# Fitting a helical minibinder to 6-carboxy-5,6,7,8-tetrahydropterin synthase

A glutamate lies on a strand of the target, its acidic side chain set among small alanines, a glycine and several histidines. This patch belongs to 6-carboxy-5,6,7,8-tetrahydropterin synthase from Alphaproteobacteria, and an 84-residue helical minibinder is modelled against it. All structures here are computed, and every effect on binding is a prediction drawn from the modelled interface, not a measurement.

Target sequence: MKKIISKNFYFEAAHKLESSVNEKNNNVHGHSYFVEIAILDLNSNIEKTGYILDFNLFNLEIKNIKNCLDHSYLNDITGLENPTLENIGVYIYKKLKERKLNVCRIVVKRKSCGESFYLEI

Starting binder: QEHEDLNSEDFDKKIKKYPKEFRKAIKEFFDKFYKKYGGDNLDDEDSREEYDKIIEREFGKVYRKLIAKLKKLDKKTKGKHKKN

Backbone model:
Amino acid sequence: MKKIISKNFYFEAAHKLESSVNEKNNNVHGHSYFVEIAILDLNSNIEKTGYILDFNLFNLEIKNIKNCLDHSYLNDITGLENPTLENIGVYIYKKLKERKLNVCRIVVKRKSCGESFYLEI
Amino acid sequence: QEHEDLNSEDFDKKIKKYPKEFRKAIKEFFDKFYKKYGGDNLDDEDSREEYDKIIEREFGKVYRKLIAKLKKLDKKTKGKHKKN
Repeated sequence: MKKIISKNFYFEAAHKLESSVNEKNNNVHGHSYFVEIAILDLNSNIEKTGYILDFNLFNLEIKNIKNCLDHSYLNDITGLENPTLENIGVYIYKKLKERKLNVCRIVVKRKSCGESFYLEI
Repeated sequence: QEHEDLNSEDFDKKIKKYPKEFRKAIKEFFDKFYKKYGGDNLDDEDSREEYDKIIEREFGKVYRKLIAKLKKLDKKTKGKHKKN
């Protein structure tokens, strides 16, 4: 039996992608992004503590990620010089892995464009 | 007094020259924009989609304001270097 908790959030940011039909037009874009983060119970933490991860701690980790990304120019962020959905998703995963979270899924979407990236472990 | 807009290559050069000013302008746009449109337009999927479309449209206006702000900073910097 696989046991998972998740949280989602939105952030808004500007980016520039190297794609080029119209090099002289405005090629810096602003988007809203949807993010879902899922945490897996690997170590029977529910039986020990009643939690997979304390949601207050989860909220703090999400706040730290959002503070890096929200209302920013993504291309200025180390590791996001090419801020595709894929690279944003992997960036978030790496930040959470550095925090020793048992991340099993990251979803990043530009919903207005119908575009999604899924990272599953 | 030429009214030259930044193209994409010149934009990259200005961002590298004024990274803090650029980041501040971006943050100010999204702070204002979210306050103006975000709360009332985020209750459902259709409202969220409309919010995203408005961001894309309105960000072009921020681009022009940012260009003007960066040009003003260049004029300030040139004045200090002349030392007359």

The binder's helix 2 runs past the target's Ala14, His71 and Tyr73. Helix 3 covers the target's Glu12, the glutamate in question, and the stretch from Val28 to Ser32, while helix 1 reaches the edge of the site near Lys16. Each step mutates the working design, meaning the best binder so far, and is compared with it.

## The strands beneath helices 2 and 3

In the first step, the F30E substitution is predicted to reduce affinity for the target sharply. The binder's Phe30, on helix 2, rests against the target's Glu12, Ala13, Ala14 and His71. With glutamate there, no reliable bound arrangement emerges. The mutation probably removes a useful nonpolar surface while putting a negative charge beside the target's own. It is discarded.

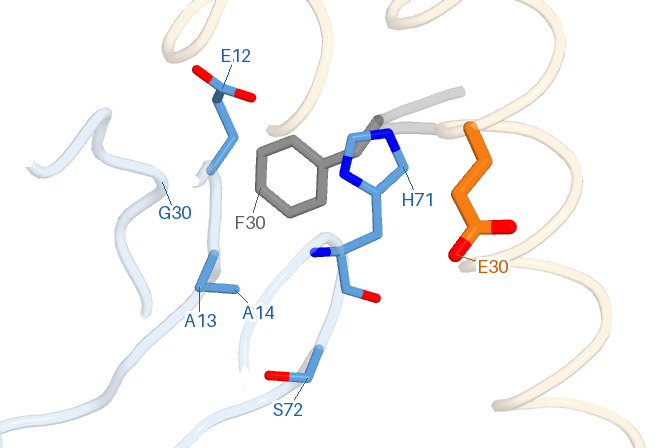
F30E near the target's Glu12, Ala13, Ala14 and His71, with the old side chain gray, the new one orange and target residues blue. The close-ups each come from a single predicted structure, whose polar contacts are dashed; the text counts only contacts that most of the models share.

Next, I55T with F59Y appears, in the model, to impair binding severely. On helix 3, Ile55 lies against the target's Glu12, Gly30 and His31, and Phe59 covers its Ala14, Val28, His29 and Gly30. The variant cannot be placed with confidence. Both mutations bring a hydroxyl into closely packed surroundings, where it may lack a partner, but either could be responsible. Neither is kept.

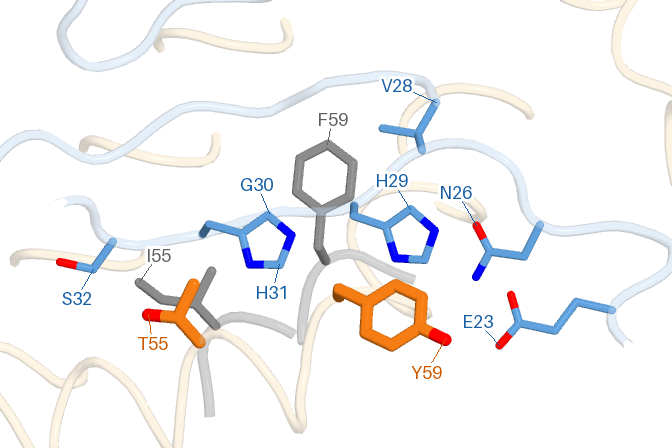
I55T and F59Y beside the target's Val28, His29, Gly30 and His31.

The variant with F11L and R48V is predicted to engage the target about as strongly as the working design does. On helix 1, Leu11 touches the target's Lys16 and Asn26, where Phe11 touches Val28. On helix 3, Val48 still meets the target's Tyr10 but lacks Arg48's salt bridge to Glu12 and hydrogen bond to Ser32. Those polar links seem dispensable, unless the leucine compensates. The working design stands.

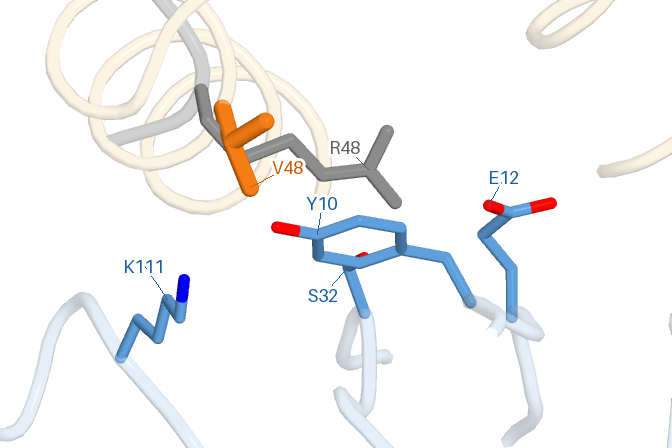
R48V near the target's Tyr10, Glu12 and Ser32.

Introducing F30Y is expected to lower binding greatly. Tyrosine adds only a hydroxyl, yet Phe30's seat on the target's Glu12, Ala13, Ala14 and His71 gives way to no dependable placement. An aromatic ring alone is evidently not enough: the spot seems to need a nonpolar group of just the right size. Phe30 stays.

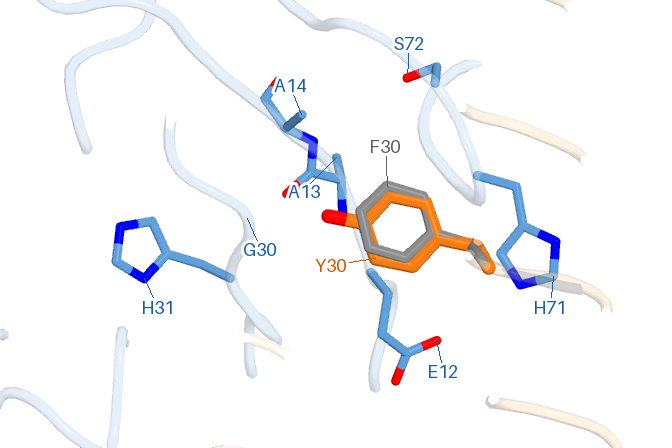
F30Y among the target's Glu12, Ala13, Ala14 and His71.

## The acidic patch and the end of helix 3

With D5G and Y34R, computed engagement with the target likely intensifies. Position 5, on helix 1, has no lasting target contact as either residue. On helix 2, Tyr34 simply leans on the target's His71. Arg34 keeps that contact, adds a hydrogen bond to it, and forms salt bridges with the target's Glu12 and Asp70. A long, positive side chain suits these neighboring acids, even with the target's Lys66 nearby. The arginine is the likelier cause, though it is not tested alone. Both mutations enter the working design.

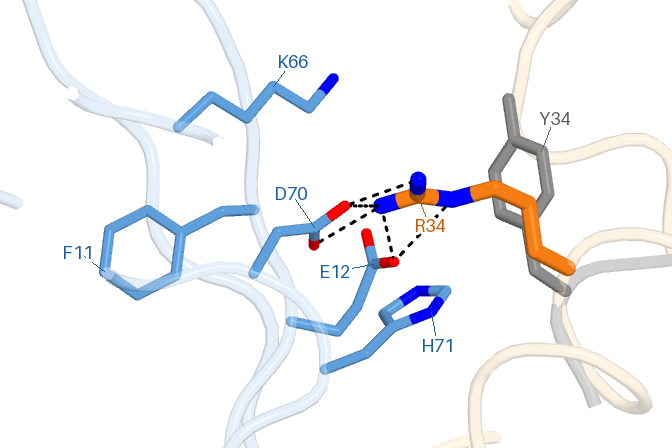
Y34R beside the target's Glu12, Lys66, Asp70 and His71.

The R64K substitution is predicted to enhance affinity. Neither arginine nor lysine holds a contact with the target from this helix 3 position, and elsewhere the binder's Ile55 loses touch with the target's His31. The contacts do not explain the gain. Lys64 is carried forward.

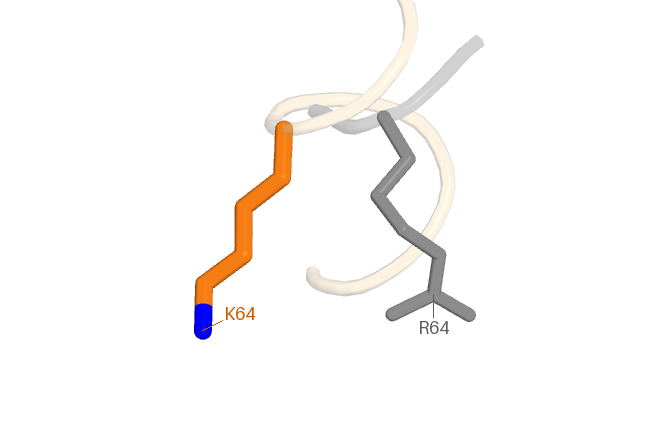
R64K, with no target residue close enough to draw.

## The rim and the surroundings of Glu12

S8N together with R48Y appears to impair modelled binding. On helix 1, Asn8 preserves Ser8's contact with the target's Asn26 and adds a hydrogen bond to the backbone of its Glu23. Tyr48 stays against the target's Tyr10 but gives up the arginine's bonds to Glu12 and Ser32. Helix 3 also picks up packing against the target's His31, Ser32 and Ser112. Since valine loses the same bonds at no net cost, the bulky ring or Asn8 may be the problem. Both are dropped.

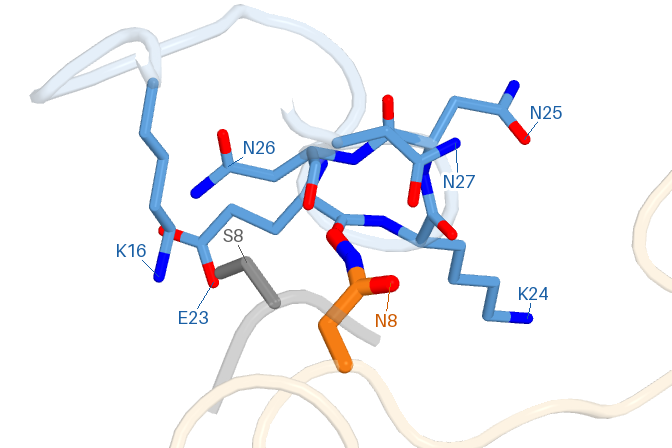
S8N near the target's Glu23 and Asn26.

The E2G variant is computed to engage the target about as strongly as the working design. Position 2 sits in the binder's opening loop and makes no steady target contact before or after, consistent with the lack of effect. The mutation is not adopted.

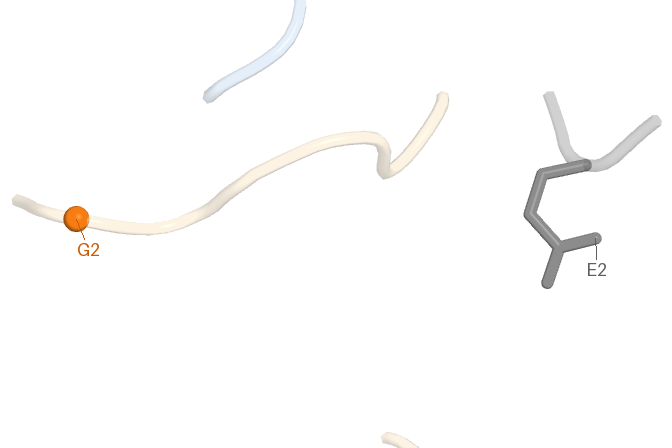
E2G, with the old binder laid onto the new pose and no target residue near enough to show.

Introducing R34N and Y51R is predicted to lower binding substantially. Asn34 retains a hydrogen bond to the target's His71, but loses the packing there and the salt bridges to Glu12 and Asp70. On helix 3, Arg51 packs on the target's Glu12 as Tyr51 does and adds a salt bridge, while the binder's Asp40 pairs with the target's Lys66. Meanwhile, the binder's Phe30 slips off the target's Ala14, and Arg48 releases its Ser32. New charge pairs apparently cannot replace the previous arrangement, although the two mutations cannot be judged separately. Both are set aside.

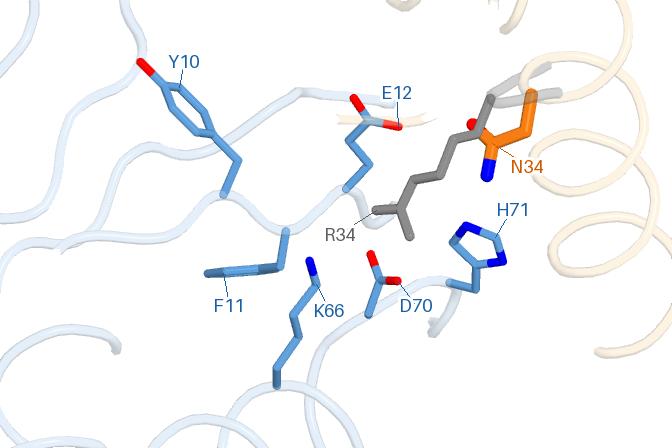
R34N beside the target's Glu12, Asp70 and His71.

## Helix 1 and the outer turns of helix 3

The L6M variant's predicted engagement likely remains steady. One nonpolar side chain replaces another on helix 1, and neither settles against the target. Leu6 remains.

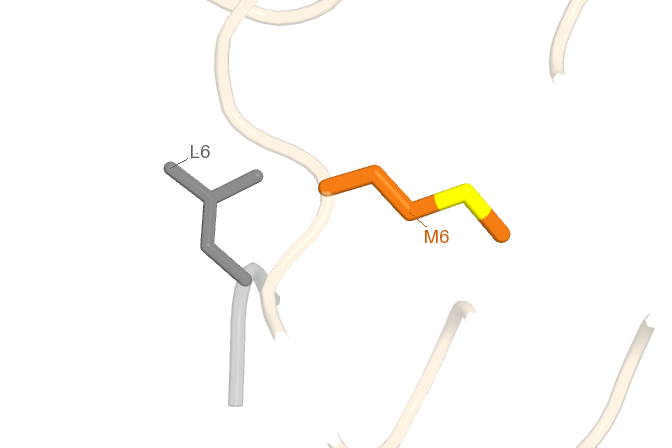
L6M, with no target residue within drawing range.

The paired S8A and Y63M substitutions are predicted to be roughly neutral for affinity. Ser8 rests on the target's Asn26, whereas Ala8 only grazes Asn27. On helix 3, Tyr63 lies on the target's Asn27 and Val28, and methionine keeps neither contact. Small shifts follow elsewhere, such as the binder's Ile26 meeting the target's Tyr73. These edge contacts seem to contribute little or to be easily offset. The working design is unchanged.

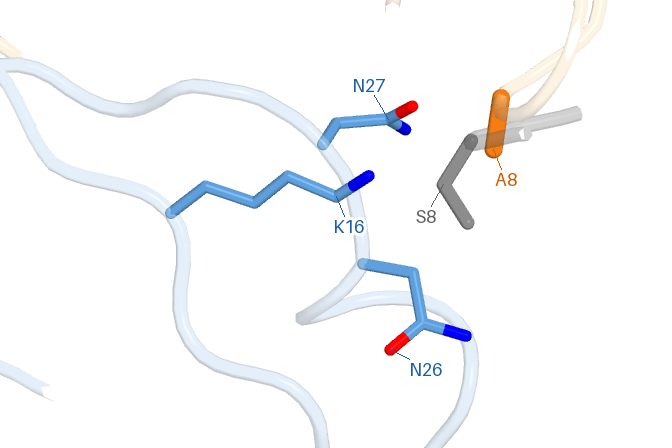
S8A near the target's Lys16, Asn26 and Asn27.

E56Q appears to have essentially no effect on computed binding. On helix 3, Glu56 packs on the target's His31 and hydrogen-bonds to His31 and Ser112. Gln56 keeps the packing and the serine bond, and the binder's Asp52 also comes to bond with that serine. A neutral polar group therefore seems to serve as well as a charged one. Glu56 is retained.

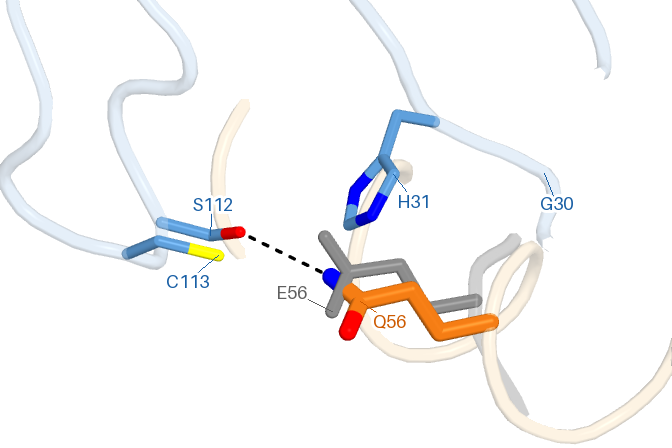
E56Q beside the target's His31 and Ser112.

The variant carrying F11V and V62F is predicted to engage the target more strongly than the working design does. Phe11 by now has no persistent target contact, while the smaller Val11 settles against the target's Asn27. Position 62, on helix 3, holds no target contact as either residue, and the binder's Arg48 loses its salt bridge to the target's Glu12. Valine may fit the rim better, or Phe62 may alter the binder's own packing, but the contacts cannot decide. Both mutations join the working design.

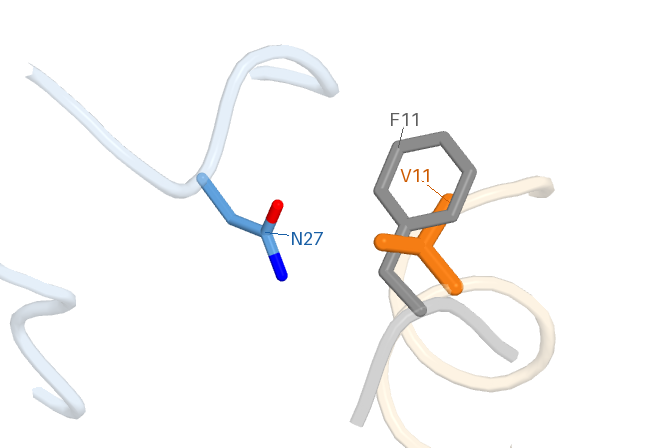
F11V next to the target's Asn27.

Introducing K32D is expected to leave binding intact. The mutation reverses a charge on helix 2, but neither side chain keeps contact with the target. A backbone hydrogen bond appears between the binder's Leu6 and the target's Asn25, without evident benefit. Lys32 stays.

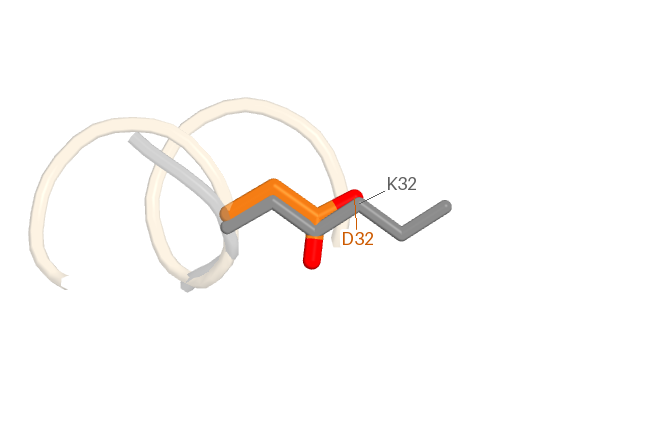
K32D, with no target residue close enough to appear.

With N7S and S8E, modelled engagement likely holds steady. Position 7 on helix 1 stays clear of the target, while the longer Glu8 packs on the target's Asn27, which Ser8 now only brushes. Extra contact at this rim seems to count for little, and neither mutation is taken up.

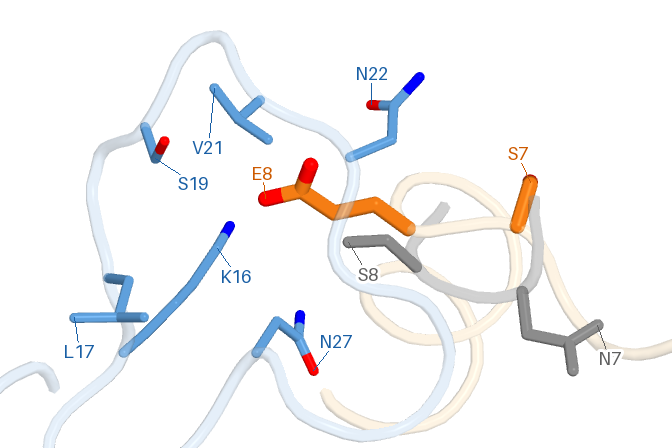
N7S and S8E near the target's Lys16, Asn22 and Asn27.

## The side chains around Glu12 and Ala14

The F30W and R48W substitutions together are predicted to reduce affinity sharply. Trp30 still touches the target's Glu12, Ala13 and His71, but trades Ala14 for Gly30. Trp48 packs on the target's Tyr10 and Lys111 and lacks the arginine's hydrogen bond to Ser32. The binder's Ile55 also leaves the target's Glu12, and Glu56 loses its bond to His31. Oversized rings may be pushing the helices out of position, which would fit a snug site for Phe30, though neither tryptophan is tested alone. Both are rejected.

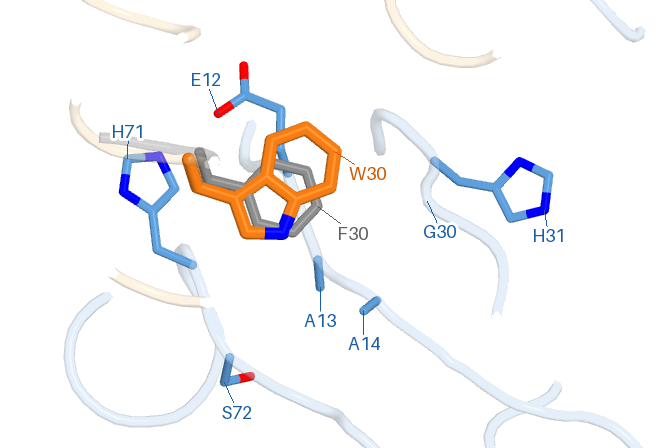
F30W among the target's Glu12, Ala13, Ala14, Gly30 and His71.

Y51F appears to impair predicted binding. By this step, Tyr51 both packs on the target's Glu12 and hydrogen-bonds to it. Phenylalanine keeps the packing but has no hydroxyl to offer, and a restored salt bridge from the binder's Arg48 to that glutamate does not make up the difference. This single mutation suggests that the hydrogen bond matters, so Tyr51 is kept.

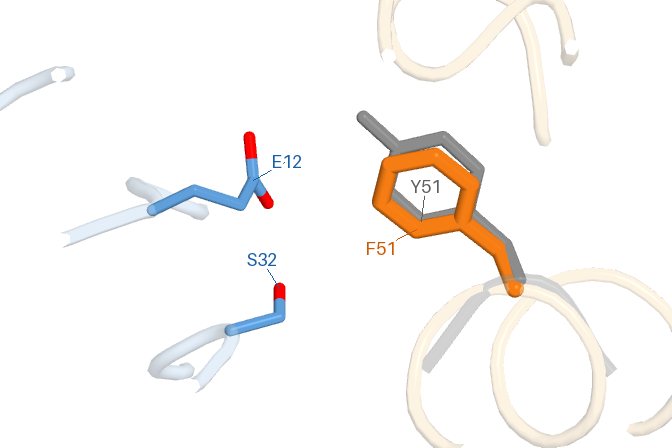
Y51F beside the target's Glu12 and Ser32.

## What this target wants from a binder

The best design carries D5G, F11V, Y34R, V62F and R64K. It is predicted to bind far better than the starting binder, with a confidently modelled interface.

Final binder: QEHEGLNSEDVDKKIKKYPKEFRKAIKEFFDKFRKKYGGDNLDDEDSREEYDKIIEREFGKFYKKLIAKLKKLDKKTKGKHKKN

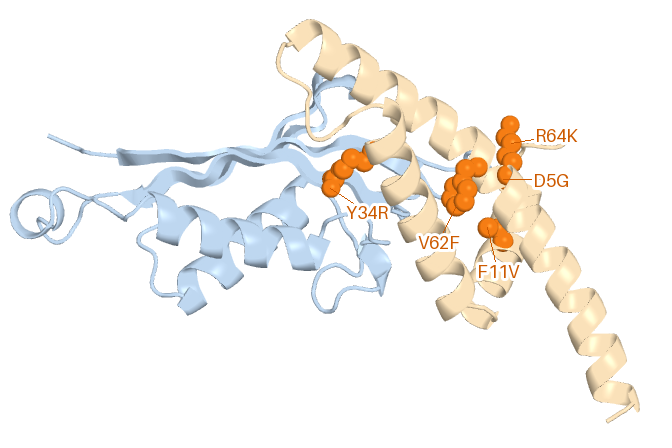
The final complex, with the target pale blue, the binder pale orange and side chains that differ from the start as orange spheres.

The predictions favor a closely fitted nonpolar center. Phenylalanine at binder position 30 covers the target's Ala13 and Ala14, with Ile55 and Phe59 packed along the neighboring strand surface. Around that center, they favor well-placed partners for the target's Glu12: an arginine at binder position 34 that also reaches the target's Asp70 and His71, and a tyrosine at 51 that supplies a hydroxyl.

Farther out, the binder's Asp12 and Arg23 pair with the target's Lys16 and Asp76, and its Asp31 and Asp52 hydrogen-bond to the target's His71 and Ser32, though none of these is tested. Binder position 56 accepts glutamate or glutamine, and positions 8 and 63 seem forgiving. Val11, Phe62 and Lys64 accompany predicted gains that the contacts explain poorly or not at all.

The predictions argue against charge, a hydroxyl or probably extra bulk at binder position 30, against making 55 and 59 polar together, and against moving the arginine from 34 to 51. Large aromatics at 48 deserve caution, although they appear only alongside other mutations. On this target, added contacts seem to be worth less than preserving the fit around Glu12 and Ala14.